Engineer: What surface does this nanobody cover?

Analyst: It is modelled on a patch of strands and adjoining loops on DNA polymerase III subunit beta from Vibrio. All structures and binding effects here come from computational prediction, not laboratory measurement.

Engineer: The target sequence is: MKKLALALFVLMITACTSPSSNLSKINWTQGNLAALSDTAVQLKSNLWIDKMPKVDGTTENQSLNGTLMLDTSGELSAELVVQMVVIKQKDNTWIVQGDETELRTLSENLWEVVFTTEIPVDVEKRVHVALELSDKNGDVWLVERNVAIDKVY

The starting nanobody is: QVQLVESGGALVQPGGSLRLSCAASGFTGFTGLMRWYRQAPGKEREWVATIESLKGSTAYEDSVKGRFTISRDDARNTVYLQMNSLKPEDTAVYYCAKLIYSLSIGRMVFSWGQGTQVTVSS

Predicted complex (target, then binder):
Amino acid sequence: MKKLALALFVLMITACTSPSSNLSKINWTQGNLAALSDTAVQLKSNLWIDKMPKVDGTTENQSLNGTLMLDTSGELSAELVVQMVVIKQKDNTWIVQGDETELRTLSENLWEVVFTTEIPVDVEKRVHVALELSDKNGDVWLVERNVAIDKVY
Amino acid sequence: QVQLVESGGALVQPGGSLRLSCAASGFTGFTGLMRWYRQAPGKEREWVATIESLKGSTAYEDSVKGRFTISRDDARNTVYLQMNSLKPEDTAVYYCAKLIYSLSIGRMVFSWGQGTQVTVSS
């Protein structure tokens, strides 16, 4: 009860912050190309950190910034929802909820999902990125492995 | 192609104020990170202020904190630098920069404007 309850409590906190069924559906070996309804969508992940000073004059607590470019075969539905972005590095997994992202249109065939998050990622190492998109006809995951984190000065 | 055009540079007296503008146009990614830099004659270009596009967070170089304010107008795709209590050491060419994704380089890089001259002199 005592030690097992503490371990279960930690797992329950993690489960309360994300749908566990969505994470279990991630095939980290799949590709960055998928179909959403009748439209092909290809993911290109751009991740960076800003090495310039923050408002408080330090850089200790770096924000990870993401621009997930979506190259599409046609116009995406106006009902498209970004469900989440999942960042994996070694044994660590972090979730950016869809309502913490912004979906932007650059052109009919080029869209982007933008986010900023504070997670303790090792910026000198690569990460795996998974993006969940949905519309009224279904859900899809797009995965890009071994994404570098650019340092911006 | 992204184009950044700075304006508003002028000659002002110490203690005066100026508002610089940076209008962005062209096709870019929407990461939106925008900064002001400045370069005094014979000096290296130095960072002045940053505004993040998603959350609107701002950051400033220590010597301008409390005197300079960066802001943006998303409808006009324009970033401003309000400069108050200007000092002679603020004399420089001021450059606007926007973080974009470069297809040719394959990574995030800054696109730069051509600069606007600010001179603070009695």

Numbering runs sequentially along each chain, with no antibody scheme. What does glycine 29 to lysine, in CDR1, do?

Analyst: It is predicted to impair binding. Neither version can be placed reliably on the target, so contacts offer no explanation. The start remains our baseline, the best design so far, on which each step builds.

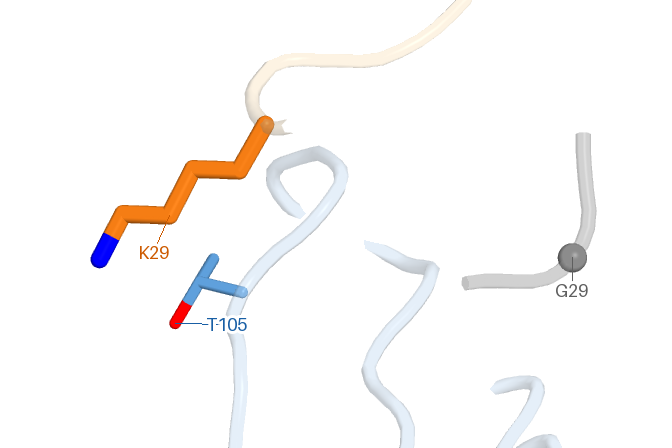
Glycine 29 to lysine near target Thr105, with the old binder overlaid on the new pose, the old side chain gray, the new orange and target residues blue. Each close-up shows one of several predicted models, with close polar atoms joined by dashes; the text follows the consensus of the predictions, so the two can differ.

Engineer: And glycine 29 to serine?

Analyst: That scores above the start and becomes the baseline. The binder now has a credible placement, with Ser29 against target Met69. A small side chain may steady the loop without crowding it.

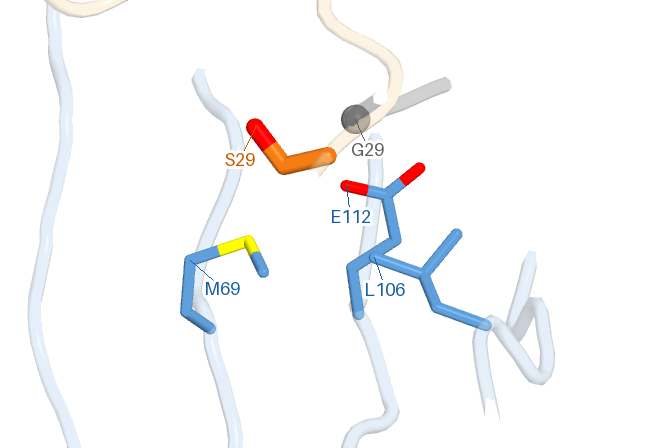
Glycine 29 to serine, with target Met69, Leu106 and Glu112.

Engineer: What about serine 53 to leucine, in CDR2?

Analyst: The predicted effect is positive, so it stays. Serine only grazes target Arg104 and Val114, and leucine makes no consistent target contact, which leaves the gain unexplained.

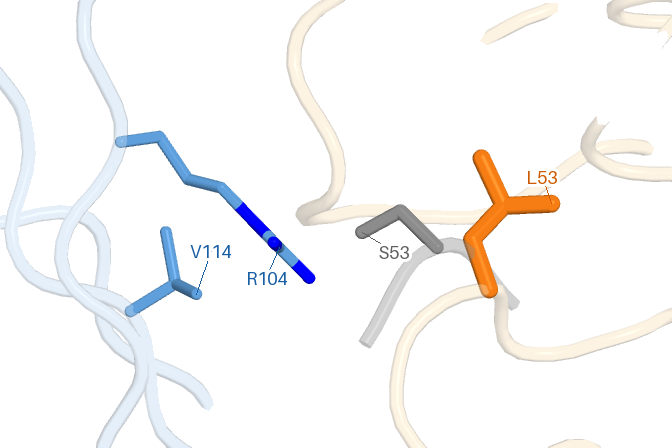
Serine 53 to leucine, with target Arg104 and Val114.

Engineer: How does glycine 32 to alanine, in CDR1, fare?

Analyst: It scores below the baseline and is dropped. Glycine lightly brushes target Trp48, whereas with alanine the binder's placement becomes uncertain. The loop may need glycine's flexibility or lack room for a methyl group.

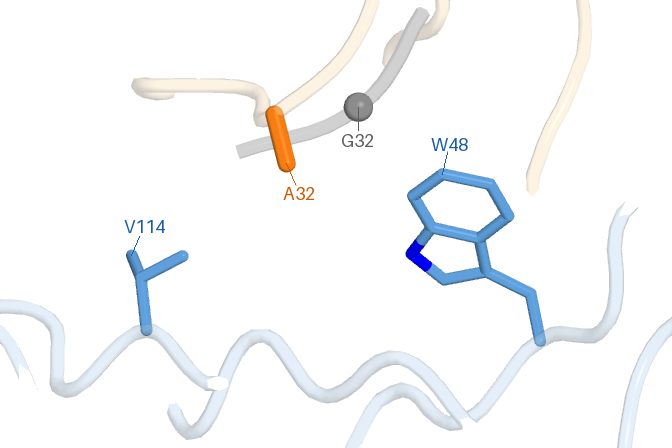
Glycine 32 to alanine, with target Trp48 and Val114.

Engineer: What happens with serine 29 to arginine?

Analyst: It is predicted to destabilize the complex greatly, so serine stays. In this baseline Ser29 hydrogen-bonds to target Glu112. Arginine could in principle pair with that acid, yet no reliable arrangement emerges. Together with the lysine result, this suggests long, positive side chains fit poorly here.

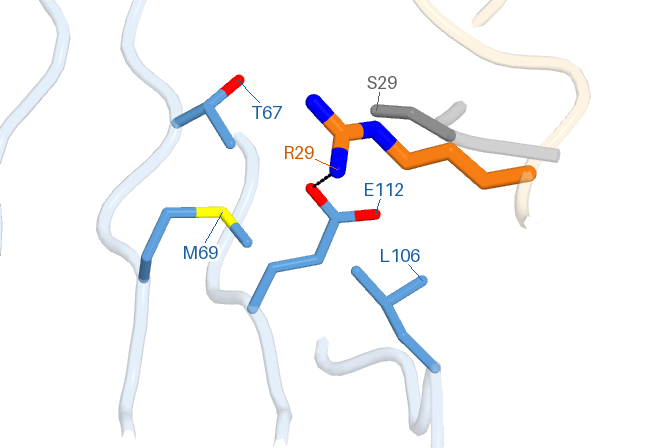
Serine 29 to arginine, with target Thr67, Met69, Leu106 and Glu112.

Engineer: And tyrosine 101 to phenylalanine, in CDR3?

Analyst: The predicted effect is neutral, and the baseline keeps tyrosine. Both rings rest against target Asn46, so the hydroxyl appears to add little.

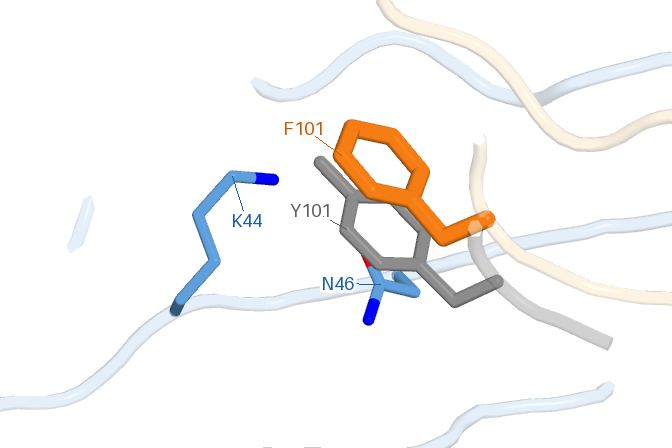
Tyrosine 101 to phenylalanine, with target Lys44 and Asn46.

Engineer: What does leucine 54 to isoleucine, in CDR2, do?

Analyst: This mutation is predicted to impair binding and is set aside. Leucine lies against target Glu102, Val114 and Phe115, while isoleucine retains only Val114. Both are hydrophobic and equal in size, but branching nearer the backbone probably fits this patch less well.

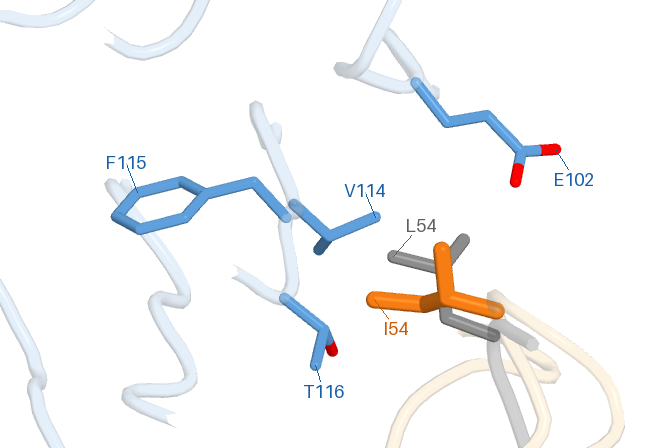
Leucine 54 to isoleucine, with target Glu102, Val114, Phe115 and Thr116.

Engineer: How about glutamate 52 to aspartate, in the same loop?

Analyst: The predicted effect is negative, so the baseline stands. Glutamate just reaches target Asn65 and Thr116, and aspartate leaves the binder without a dependable position. Since the charge is unchanged, shorter reach is a plausible cause.

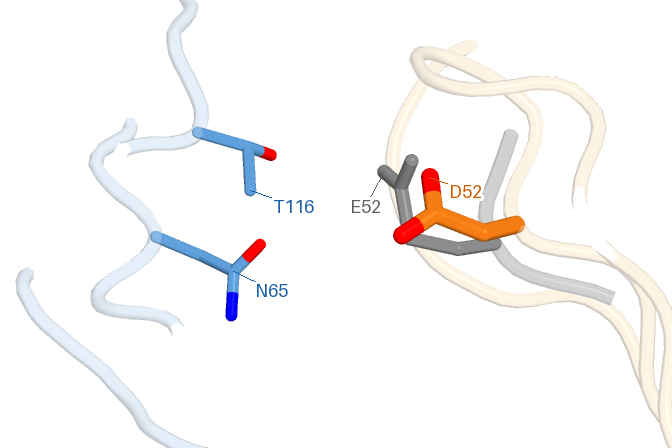
Glutamate 52 to aspartate, with target Asn65 and Thr116.

Engineer: And arginine 35 to asparagine, in CDR1?

Analyst: It scores far below the baseline and is discarded. Arg35 forms a salt bridge with target Asp50, leans on target Met52 and hydrogen-bonds to the backbone of target Tyr153. The asparagine variant cannot be placed with confidence, probably because a short, neutral side chain supplies neither the charge nor the span.

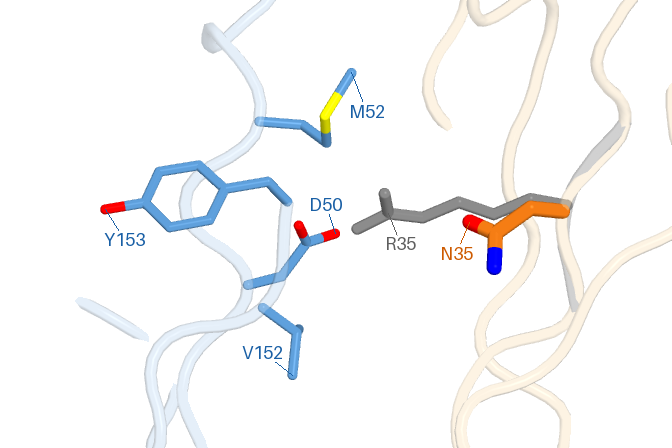
Arginine 35 to asparagine, with the variant overlaid on the earlier pose beside target Asp50, Met52, Val152 and Tyr153.

Engineer: What about leucine 33 to tyrosine, also in CDR1?

Analyst: It is predicted to impair binding severely, and leucine stays. Leu33 nestles against target Trp48 and Asp50, but with tyrosine the modelled complex is uncertain. The larger, more polar ring may not fit that space.

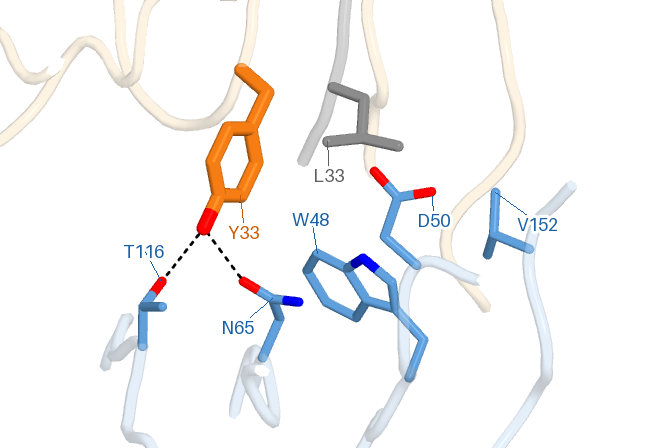
Leucine 33 to tyrosine, with target Trp48, Asp50, Asn65, Thr116 and Val152.

Engineer: How does tyrosine 101 to proline fare?

Analyst: This step is predicted to improve binding greatly and gives a new baseline. Where tyrosine meets target Asn46, proline sits against target Thr67 and Met69. Over in CDR1, binder Phe27 gains contact with target Leu106, Ser107 and Leu110. Proline restricts the backbone and is less bulky, which may shape CDR3 so that both loops seat better.

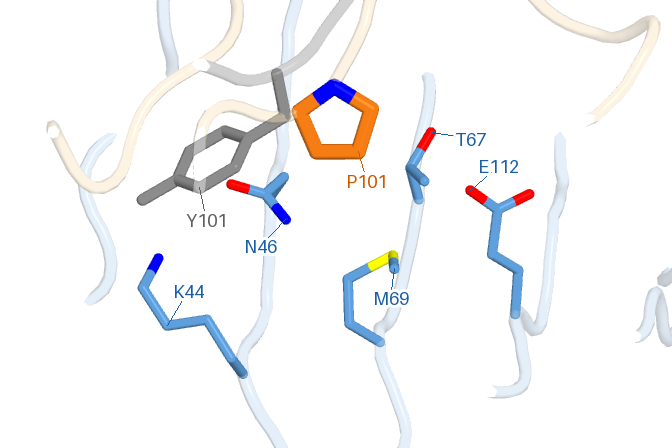
Tyrosine 101 to proline, with target Lys44, Asn46, Thr67, Met69 and Glu112.

Engineer: And threonine 31 to serine, in CDR1?

Analyst: It scores below the baseline, so threonine remains. Thr31 touches target Arg104 and Val114, while serine touches target Thr67 and Val114. Contact with target Arg104 also passes from binder Ser29 to binder Phe30. Threonine's methyl group may help hold the loop in position.

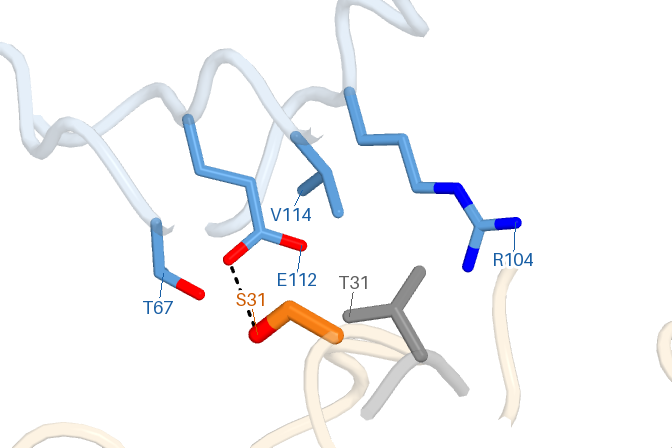
Threonine 31 to serine, with target Thr67, Arg104, Glu112 and Val114.

Engineer: What does glutamate 52 to tyrosine do?

Analyst: It is predicted to stabilize the complex and is carried forward. Glutamate only skims target Thr116, whereas tyrosine lies against target Asp50 and hydrogen-bonds to it and to target Lys54. A long, neutral side chain with a hydroxyl seems suited to these oppositely charged partners. Elsewhere, binder Thr31 gains a hydrogen bond to target Glu112, and binder Phe110 meets target Tyr153. Binder Ser29 and Leu54 lose contact with target Arg104 and Thr116, respectively.

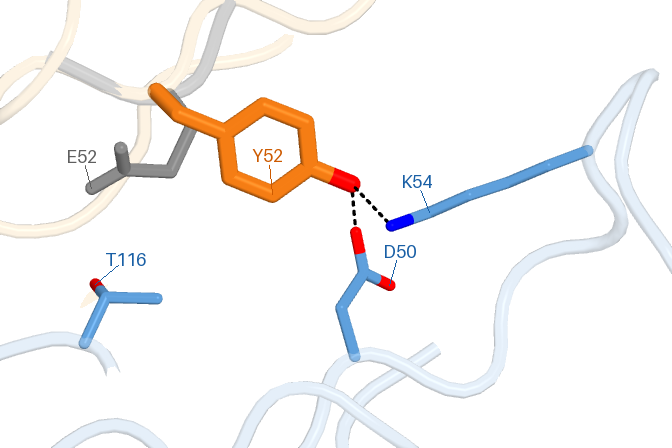
Glutamate 52 to tyrosine, with target Asp50, Lys54 and Thr116.

Engineer: What about threonine 31 to lysine?

Analyst: The predicted effect is strongly negative, and the mutation is dropped. Lysine still touches target Arg104 but gives up threonine's contact with target Val114 and hydrogen bond to target Glu112. It also puts positive charge beside that arginine, which likely causes repulsion. Binder Ser29 loses its hydrogen bond to target Glu112, and binder Pro101 and Met108 leave target Thr67. New contacts, from binder Phe30 to target Thr67 and binder Trp47 to target Val55, apparently cannot compensate.

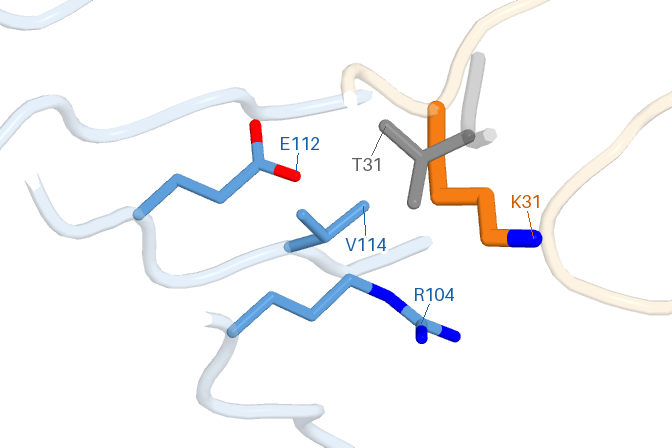
Threonine 31 to lysine, with target Arg104, Glu112 and Val114.

Engineer: And tyrosine 52 to asparagine?

Analyst: That scores far below the baseline, so tyrosine stays. No trustworthy placement remains. Asparagine can form hydrogen bonds, but is probably too short to replace tyrosine's links to target Asp50 and Lys54, echoing aspartate's result here.

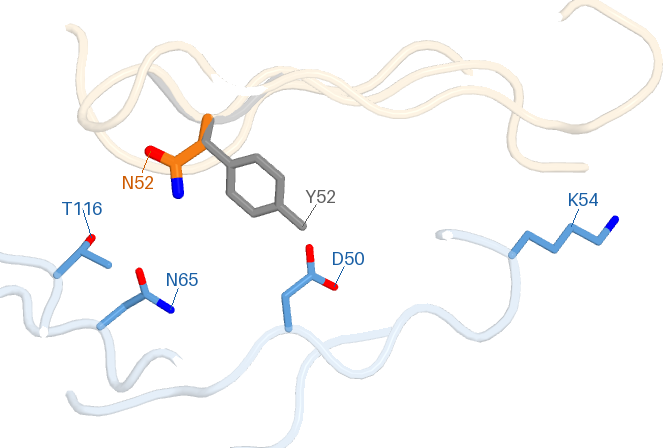
Tyrosine 52 to asparagine, with target Asp50, Lys54, Asn65 and Thr116.

Engineer: Which design comes out best overall?

Analyst: The one combining glycine 29 to serine, serine 53 to leucine, tyrosine 101 to proline and glutamate 52 to tyrosine. It scores far above the start, and its interface is predicted with confidence.

Its sequence is: QVQLVESGGALVQPGGSLRLSCAASGFTSFTGLMRWYRQAPGKEREWVATIYLLKGSTAYEDSVKGRFTISRDDARNTVYLQMNSLKPEDTAVYYCAKLIPSLSIGRMVFSWGQGTQVTVSS

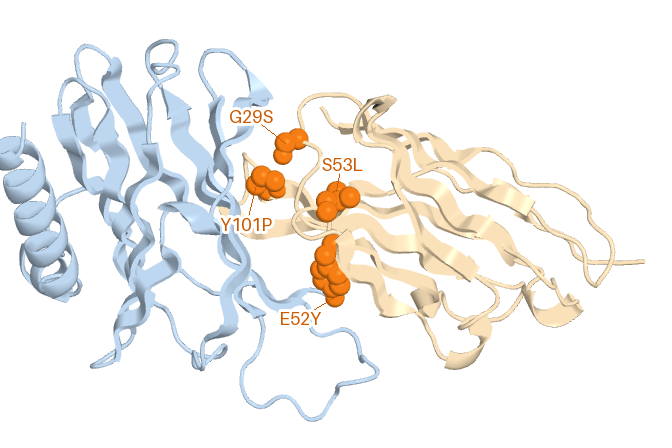
The whole final complex, with the target pale blue, the binder pale orange and side chains that differ from the start as orange spheres.

Engineer: So what does this target want from a binder?

Analyst: Around target Asp50, the predictions favor a binder with long, positive Arg35 for the salt bridge, Tyr52 for far-reaching hydrogen bonds, and aliphatic Leu33, which also meets target Trp48. Toward target Glu112 they favor the binder's small hydroxyl residues Ser29 and Thr31. Binder Leu54 suits the patch at target Val114 and Phe115, and compact, rigid Pro101 suits target Thr67 and Met69. Leucine is preferred to serine at binder position 53, for unclear reasons.

Binder Phe27, Trp47, Leu99, Met108 and Phe110 add hydrophobic contact, and binder Tyr37 and Gly106 add hydrogen bonds, though no step tests these positions.

On the binder, the predictions disfavor long, positive side chains at 29 and 31, shorter ones at 31, 35 and 52, added bulk at 32 and 33, and isoleucine's branching at 54.